The binding site on this TetR family transcriptional regulator from Massilia posed a problem of mixed chemistry. Its mostly helical surface was rich in acidic side chains, interspersed with arginines, amides and nonpolar groups, and a binder covering it had to compensate for the water displaced from the polar ones. A nanobody against this site was mutated one position at a time, each variant being compared with the parent sequence, the best design up to that point. All structures and binding effects described here were predicted by computation, and none was measured.

Target sequence: AAPRPLMGRFVQQSLLDAAEQLFVEQGVSRTTLQHIATAAGVTRGAIYWHFDDKGALFNAMMDRATLPFECALCVMEQANVSDPLHDVRDFMLEIFRVTEQEPGPRRVFEIASLKVEFVDELDAVRERRSQSQQEWMMHVEGRIRLGLESGQVRAGVNPRTIALGLWATMDGMIRNWMFEPKAFGLMETGMHVIDTLLDGIRARPIA

Starting nanobody: EVQLVESGGGVVQPGGSLRLSCVASRIDVELTSMAWYRQTPGNQRDWLATIYSSGSTFYADSVKGRFTVSRDNAKNTVYLQMNSLRPEDTALYYCRDRSRGYWGQGTLVTVSS

Predicted starting complex, target first:
């Protein structure tokens, strides 16, 4: 059978590339699907085949930027774990490193952090963020629970509460850094903050 | 317009199995992340599982080990294999394209003796 989906892979990637550039240059509000189609050299019909609206295109842009983290998360979920808090640490620091040091993902995360309004036409954007948060939360809660079971996390720690705190800290640090990137080093400061939080829940060594 | 059509629901006894299908049109399931949700009356939809464009999968704790998400790119279809079903799995099940946020019409699963 004719592979209808295969004709669109190169076109979809070109549309995402054009969208990233236009969103950075003129903002999400000022950019239309037609602007993106023109910049990518495709027809209006071709872009609407792939994306019904700007929110869908924005989310596809986000998916492309976050896929390596989602792959890493899935791999970590399947691995045997000797130090579950170390896994959480490494994953969060990699997010900081990529945000600070990799131009493509940084551009996408900057757009997402500073240039999106959660209004009617962008419900899908808000929903995608919520789903991604849920997936991340499940991983982190699971790791903290493993630490409780193994005695590496001190008794009485609530896994959901800590996971939520770590998410909020990561989100807040990235947003503050994006607002003024020269004010501090995201990876350096993020490492100290995350290490402090994780050290606060580790069980004391038995002497 | 994007259409997602779920099927495969039905009535099954506790401990039983069902396989749900979600056939997509106007989107390429290989190029996007697809997810399964369920909903009981009066409640918000609960996320169950995601299959990313890479083929990697991730599951909510409530279904991990019992449910498996997969896809067939040639048929543009995503599946949810549900094993060891429990009465609390009774719900309307939806697939969803994460990027576009569209929902299917849902397929009903009833787990009762």
């Amino acid at each position: 059978a004719a592979p209808r989906p295969l004709m669109g892979r190169f076109v979809q990637q070109s549309l995402l590339d054009a969208a990233e550039q236009l969103f950075v240059e003129q903002g999400v509000s000022r950019t239309t699907l037609q602007h993106i189609a023109t910049a990518a050299g495709v027809t209006r019909g071709a872009i609407y085949w792939h994306f019904d609206d700007k929110g869908a295109l924005f989310n596809a842009m986000m998916d492309r930027a976050t896929l390596p983290f989602e792959c890493a998360l899935c791999v970590m979920e399947q691995a045997n774990v000797s130090d579950p808090l170390h896994d959480v640490r490494d994953f969060m620091l990699e997010i900081f490193r990529v945000t600070e040091q990799e131009p493509g993902p940084r551009r996408v995360f900057e757009i997402a952090s500073l240039k999106v309004e959660f209004v009617d036409e962008l419900d899908a954007v808000r929903e995608r963020r919520s789903q991604s948060q849920q997936e991340w939360m499940m991983h982190v809660e699971g790791r903290i629970r493993l630490g409780l079971e193994s005695g590496q996390v001190r008794a009485g720690v609530n896994p959901r509460t800590i996971a939520l705190g770590l998410w909020a800290t990561m989100d807040g640090m990235i947003r503050n850094w994006m607002f003024e990137p020269k004010a501090f080093g995201l990876m350096e400061t993020g490492m100290h903050v995350i290490d402090t939080l994780l050290d606060g829940i580790r069980a004391r060594p038995i002497a | 317009e994007v259409q997602l059509v779920e099927s495969g629901g039905g009535v099954v006894q506790p401990g039983g199995s069902l396989r749900l299908s979600c056939v997509a049109s106007r989107i390429d399931v290989e190029l996007t992340s697809m997810a399964w949700y369920r909903q009981t009356p009066g409640n918000q939809r609960d996320w169950l599982a995601t299959i990313y464009s890479s083929g990697s999968t991730f599951y909510a704790d409530s279904v991990k080990g019992r449910f498996t998400v997969s896809r067939d790119n040639a048929k543009n279809t995503v599946y949810l294999q549900m094993n060891s079903l429990r009465p609390e799995d009774t719900a309307l099940y939806y697939c969803r394209d994460r990027s576009r946020g569209y929902w299917g019409q849902g397929t009903l699963v009833t787990v009762s003796s």

Residues were numbered sequentially along each chain, without an antibody numbering scheme.

## Variant 1: position 96

R to S at position 96, in CDR3, was expected to hurt binding. The arginine had lain against target E127 and formed a salt bridge with it, whereas serine found no lasting partner. Leaving this position unengaged probably contributed, and binder R98 also lost its packing against target R128.

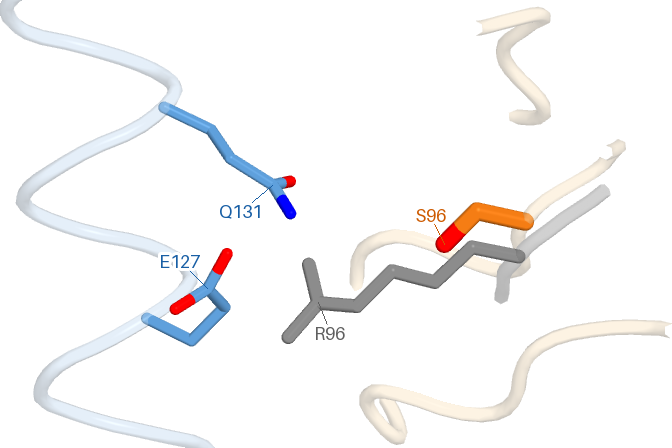
R to S at position 96, with the old side chain in gray, the new one in orange, and target E127 and Q131 in blue. Each close-up shows one of several predicted models, with close polar atoms joined by dashes; the text goes by what most predictions agree on, which may be fewer bonds.

## Variant 2: position 58

In CDR2, F to Y at position 58 was expected to hurt greatly. The phenylalanine had rested against target L73, E77, E135 and H139, and the variant could not be placed reliably. The added hydroxyl may have lacked room or a hydrogen-bonding partner.

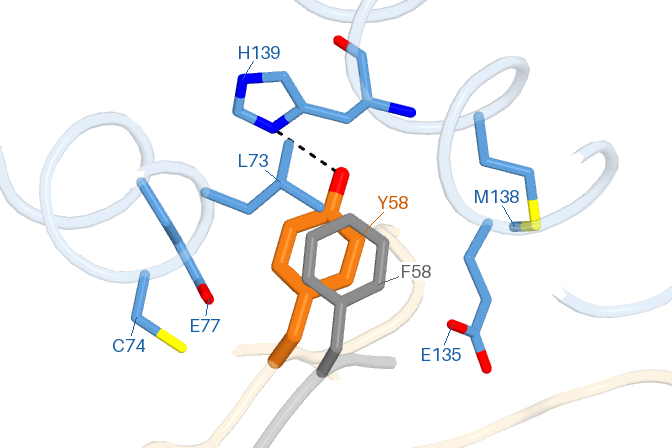
F to Y at position 58, beside target L73, E77, E135 and H139.

## Variant 3: position 52

Binding was expected to be badly hurt by Y to Q at position 52. This CDR2 tyrosine had covered target E70, C74 and E135 and hydrogen-bonded to E135. Glutamine yielded no dependable complex, suggesting that a polar group without the ring was insufficient.

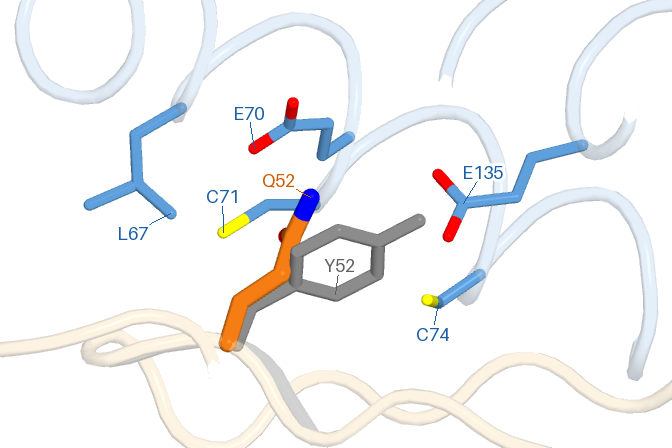
Y to Q at position 52, overlaid on the parent pose near target E70, C74 and E135.

## Variant 4: position 98

R to N at position 98, in CDR3, was expected to hurt severely. Despite lying close to the positively charged target R128, the arginine had formed salt bridges with target D63, E70 and E135. No convincing binding mode emerged with asparagine, which was probably too short and too neutral for this acidic cluster.

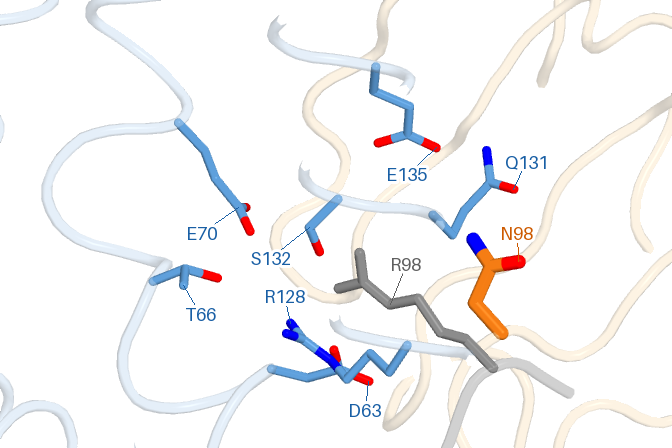
R to N at position 98, among target D63, E70, R128 and E135.

## Variant 5: position 26

The CDR1 mutation R to I at position 26 was expected to hurt greatly. Isoleucine could not reproduce the arginine's salt bridge to target D52, which may partly explain why the nanobody's placement became uncertain.

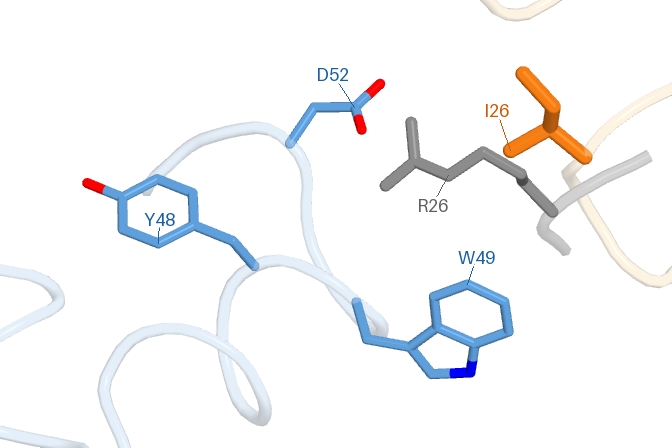
R to I at position 26, near target Y48, W49 and D52.

## Variant 6: position 56

S to R at position 56 was expected to hurt substantially. The small CDR2 serine had sat against target C74, and no reliable complex was found with arginine, possibly because its bulk crowded that helix.

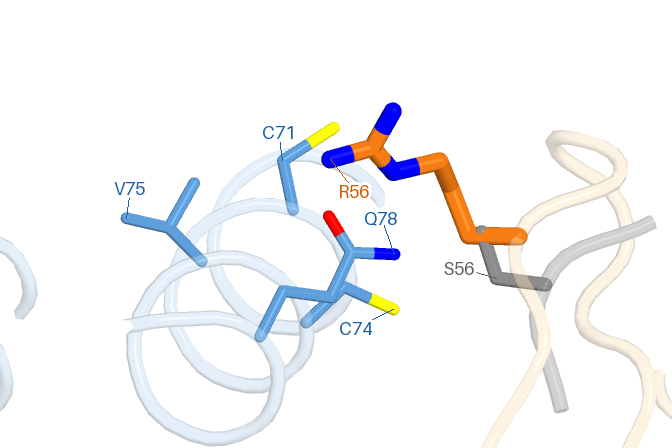
S to R at position 56, facing target C71, C74, V75 and Q78.

## Variant 7: position 53

With S to P at position 53, binding was expected to be severely hurt. This CDR2 serine had only grazed target L67, so its contacts did not explain the loss of a credible pose. Proline restricts the backbone and may have distorted the loop.

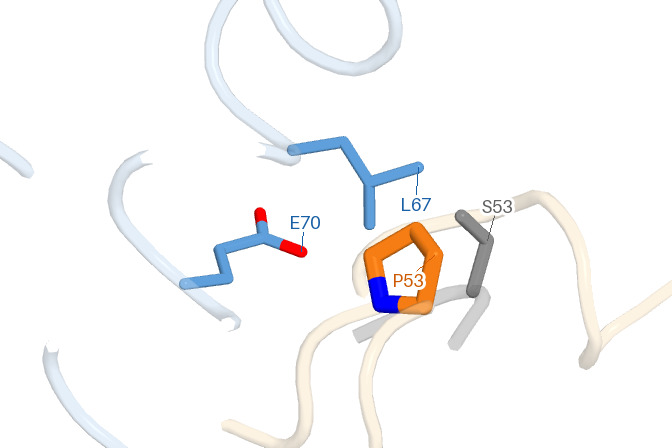
S to P at position 53, near target L67 and E70.

## Variant 8: position 31

L to T at position 31, in CDR1, was expected to hurt. Both side chains lay against target R9, but the smaller, more polar threonine may have covered that arginine's hydrocarbon stem less well.

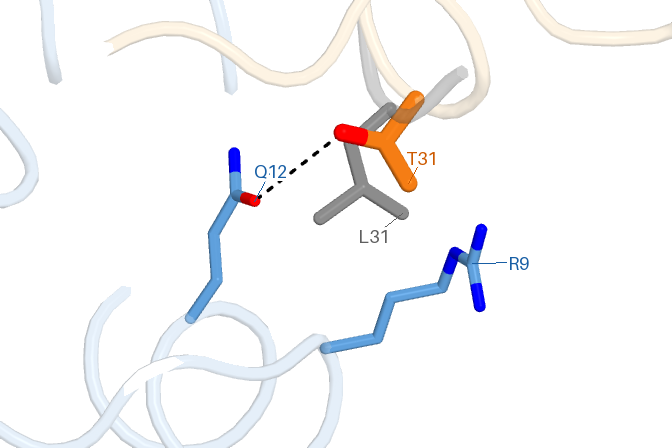
L to T at position 31, beside target R9 and Q12.

## Variant 9: position 52

Y to M at position 52, in CDR2, was expected to hurt greatly. Methionine offered neither the ring that had met target E70 and C74 nor the hydroxyl for target E135, and its complex was poorly defined. Together with the glutamine result, this suggested that neither polarity nor hydrophobicity alone replaced tyrosine.

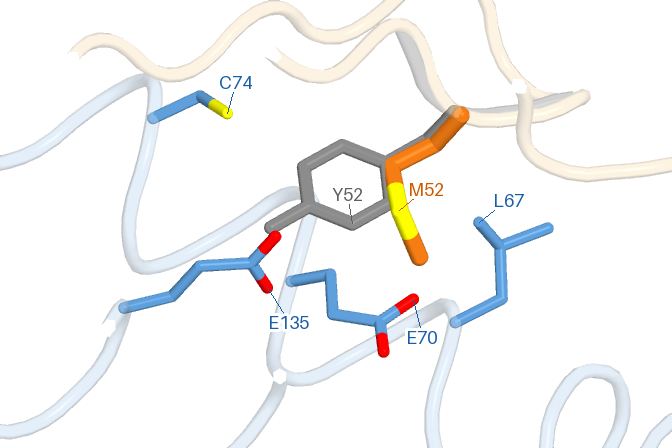
Y to M at position 52, overlaid on the parent pose near target E70, C74 and E135.

## Variant 10: position 100

In CDR3, R to F at position 100 was expected to hurt badly. The arginine had hydrogen-bonded to the backbone of target H50 and leaned on target A56. A phenyl ring cannot donate such a bond, a plausible reason why the variant had no trustworthy pose.

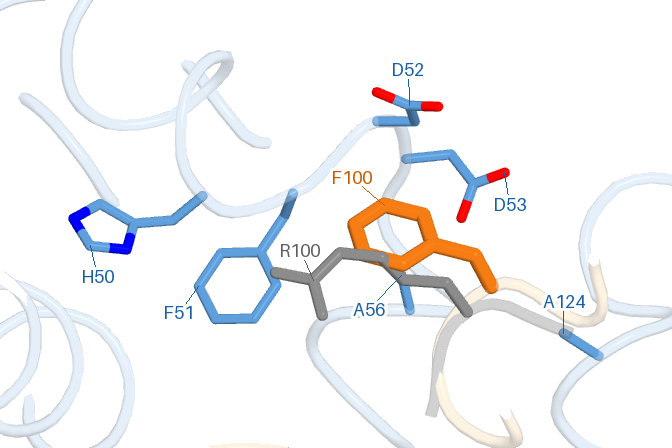
R to F at position 100, near target H50, D52 and A56.

## Variant 11: position 35

A to H at position 35 was expected to hurt severely. This CDR1 alanine had made only glancing contact with target Q131. The histidine variant could not be positioned with confidence, perhaps because the ring needed more space than was available.

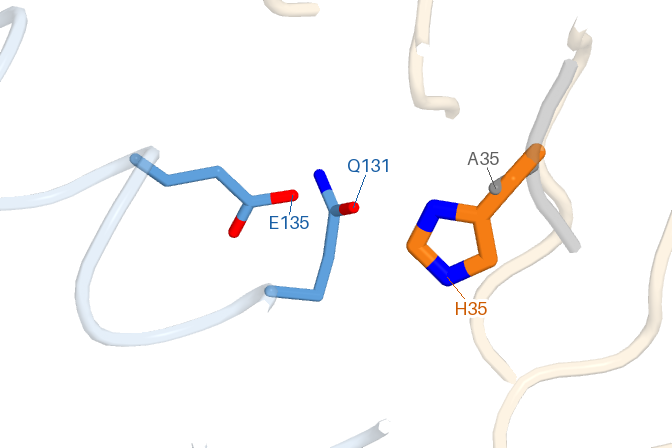
A to H at position 35, facing target Q131 and E135.

## Variant 12: position 33

S to T at position 33, in CDR1, was expected to help. Both residues merely brushed target D63, so the local contact did not explain the gain. Binder R26, however, acquired a hydrogen bond to the backbone of target W49, hinting that the branched threonine had adjusted the loop. This variant became the parent sequence.

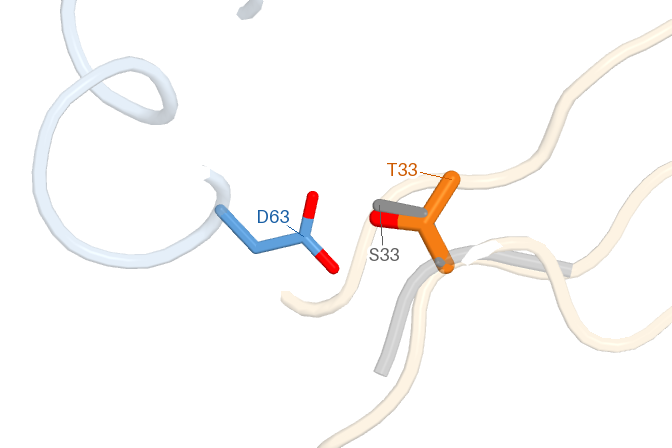
S to T at position 33, beside target D63.

## Variant 13: position 29

Binding was expected to be greatly hurt by V to K at position 29. The valine had no persistent target contact, yet lysine left the complex ill defined. Valine may have supported CDR1 from within, a role unsuited to a long, charged side chain.

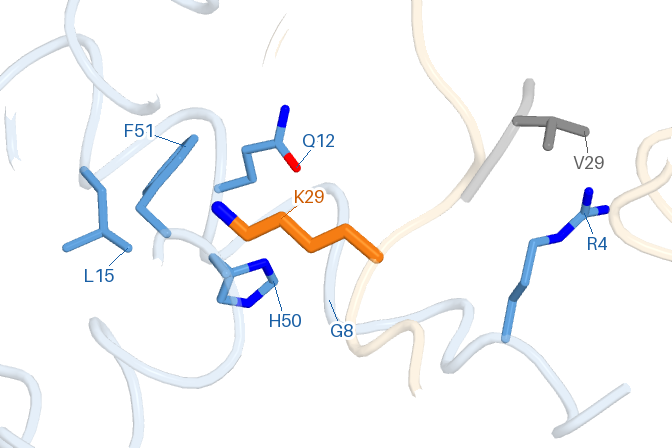
V to K at position 29, overlaid on the parent pose near target G8, Q12 and H50.

## Variant 14: position 26

R to M at position 26, in CDR1, was expected to hurt. In the parent sequence, the arginine had paired with target D52, rested on target W49 and hydrogen-bonded to the backbone of target Y48 and W49. Methionine kept none of these contacts. As with isoleucine, a nonpolar chain appeared to be a poor substitute for a charged hydrogen-bond donor.

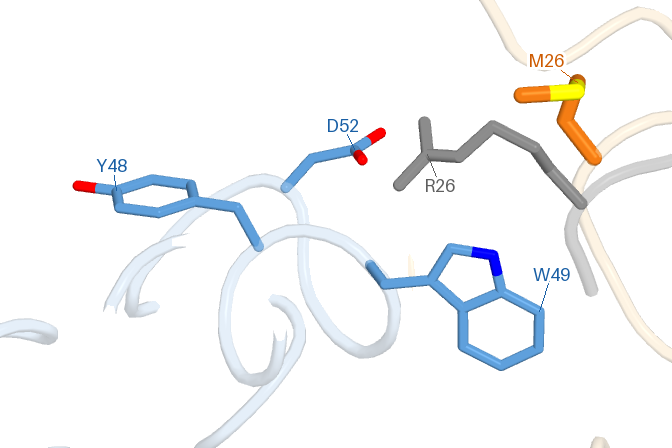
R to M at position 26, near target Y48, W49 and D52.

## Variant 15: position 98

The CDR3 mutation R to L at position 98 was expected to hurt severely. The arginine had formed salt bridges with target D63 and E70 and a hydrogen bond with target S132. Leucine, like asparagine, gave no reliable complex, consistent with a need for reach and positive charge.

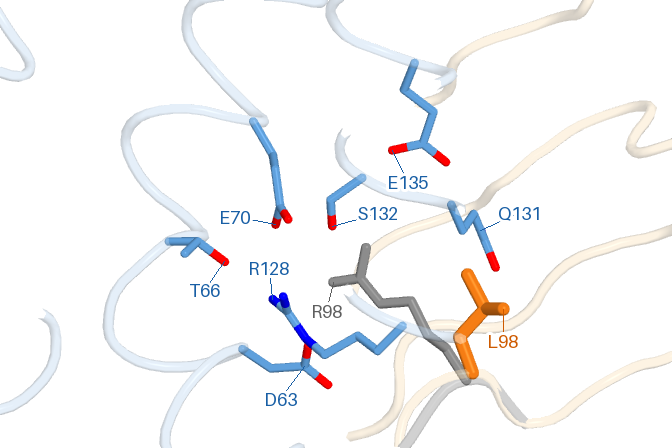
R to L at position 98, overlaid on the parent pose near target D63, E70 and S132.

## Variant 16: position 99

S to Y at position 99, in CDR3, was expected to help. Tyrosine kept the backbone hydrogen bond to target N59 and traded serine's hydrogen bond to target D63 for packing across target N59, A60 and D63. Binder T33 now hydrogen-bonded to D63, and the backbone of binder L31 to target Q12.

These gains apparently outweighed the loss of binder T50's hydrogen bond to target Q131 and of binder Y52's packing against target L67 and C74. The mutation joined T33 in the parent sequence.

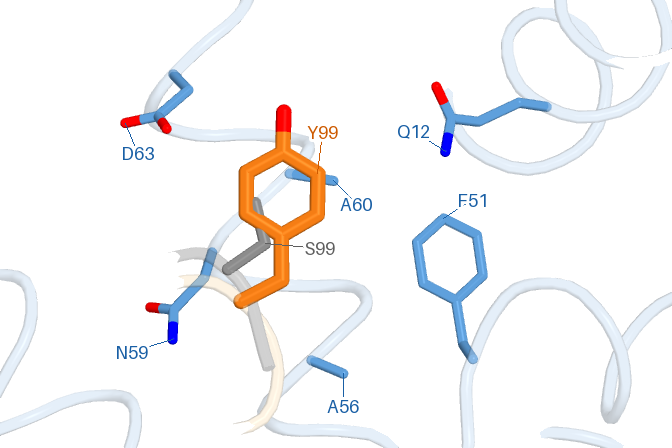
S to Y at position 99, against target N59, A60 and D63.

## Variant 17: position 96

Binding was expected to be helped by R to H at position 96, in CDR3. Histidine gave up the salt bridge to target E127 but, unlike serine, hydrogen-bonded to target Q131. The position thus seemed to need a polar partner, though not necessarily a salt bridge.

Nearby changes may also have contributed: binder W47 and S54 gained hydrogen bonds to target E135 and E70, respectively, W47 lost its packing against target Q131, and binder F58 exchanged contact with target E135 for E70. H96 was carried forward with T33 and Y99.

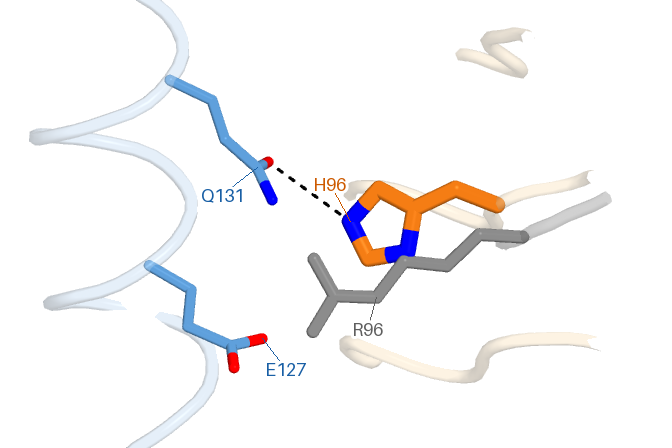
R to H at position 96, beside target E127 and Q131.

## Variant 18: position 101

G to V at position 101, in CDR3, was expected to hurt. Valine pressed against target A124 and E127, which glycine had scarcely reached. However, binder T50 and Y52 lost their hydrogen bonds to target E135, as did binder S54 to target E70. The extra bulk may have shifted the nanobody at the expense of CDR2.

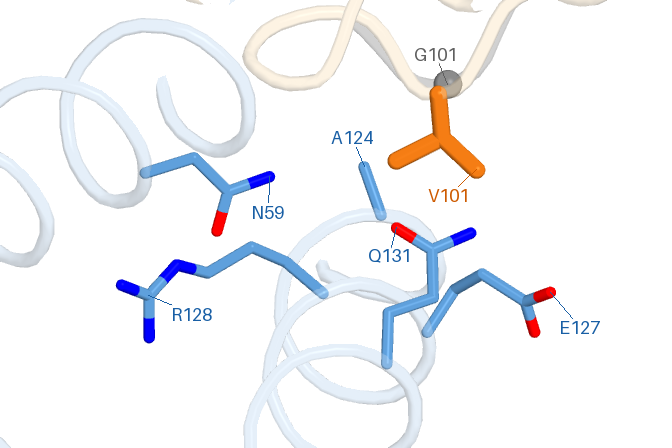
G to V at position 101, near target A124 and E127.

## Final design and site preferences

The best design combined S to T at position 33, S to Y at position 99 and R to H at position 96. Together these mutations were expected to help greatly relative to the starting nanobody, and the interface was predicted with confidence.

Final sequence: EVQLVESGGGVVQPGGSLRLSCVASRIDVELTTMAWYRQTPGNQRDWLATIYSSGSTFYADSVKGRFTVSRDNAKNTVYLQMNSLRPEDTALYYCHDRYRGYWGQGTLVTVSS

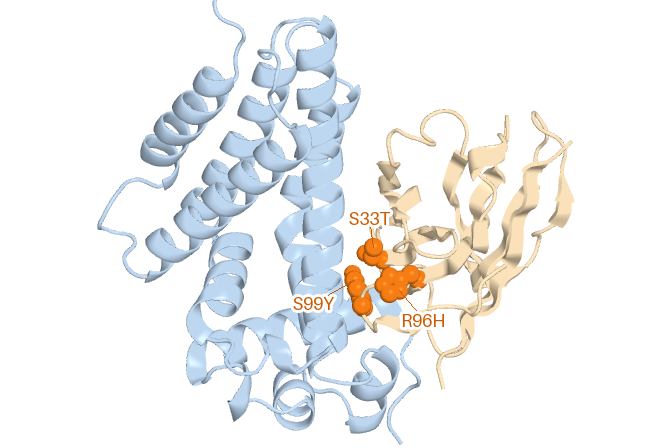
The final complex, with the target in pale blue, the nanobody in pale orange and the mutated side chains as orange spheres.

The predictions favored a binder that met this acidic surface with arginines at particular sites: R98 against target D63 and E135, R26 against target D52, and R100 at the backbone of target H50. They also favored aromatic rings along the helices, with binder Y52 at target E70 and E135, F58 at target E70, L73 and C74, and Y99 at target N59, A60 and D63. Moderately sized hydrogen-bonding residues suited binder positions 33 and 96, with threonine facing target D63 and histidine facing target Q131.

The same predictions argued for keeping the nonpolar binder residues V29 and L31, and against proline at position 53, a hydroxyl on the ring at 58, or the bulkier residues tried at 35, 56 and 101. Added packing appeared worthwhile only where the binder's hydrogen bonds around target E70 and E135 were preserved.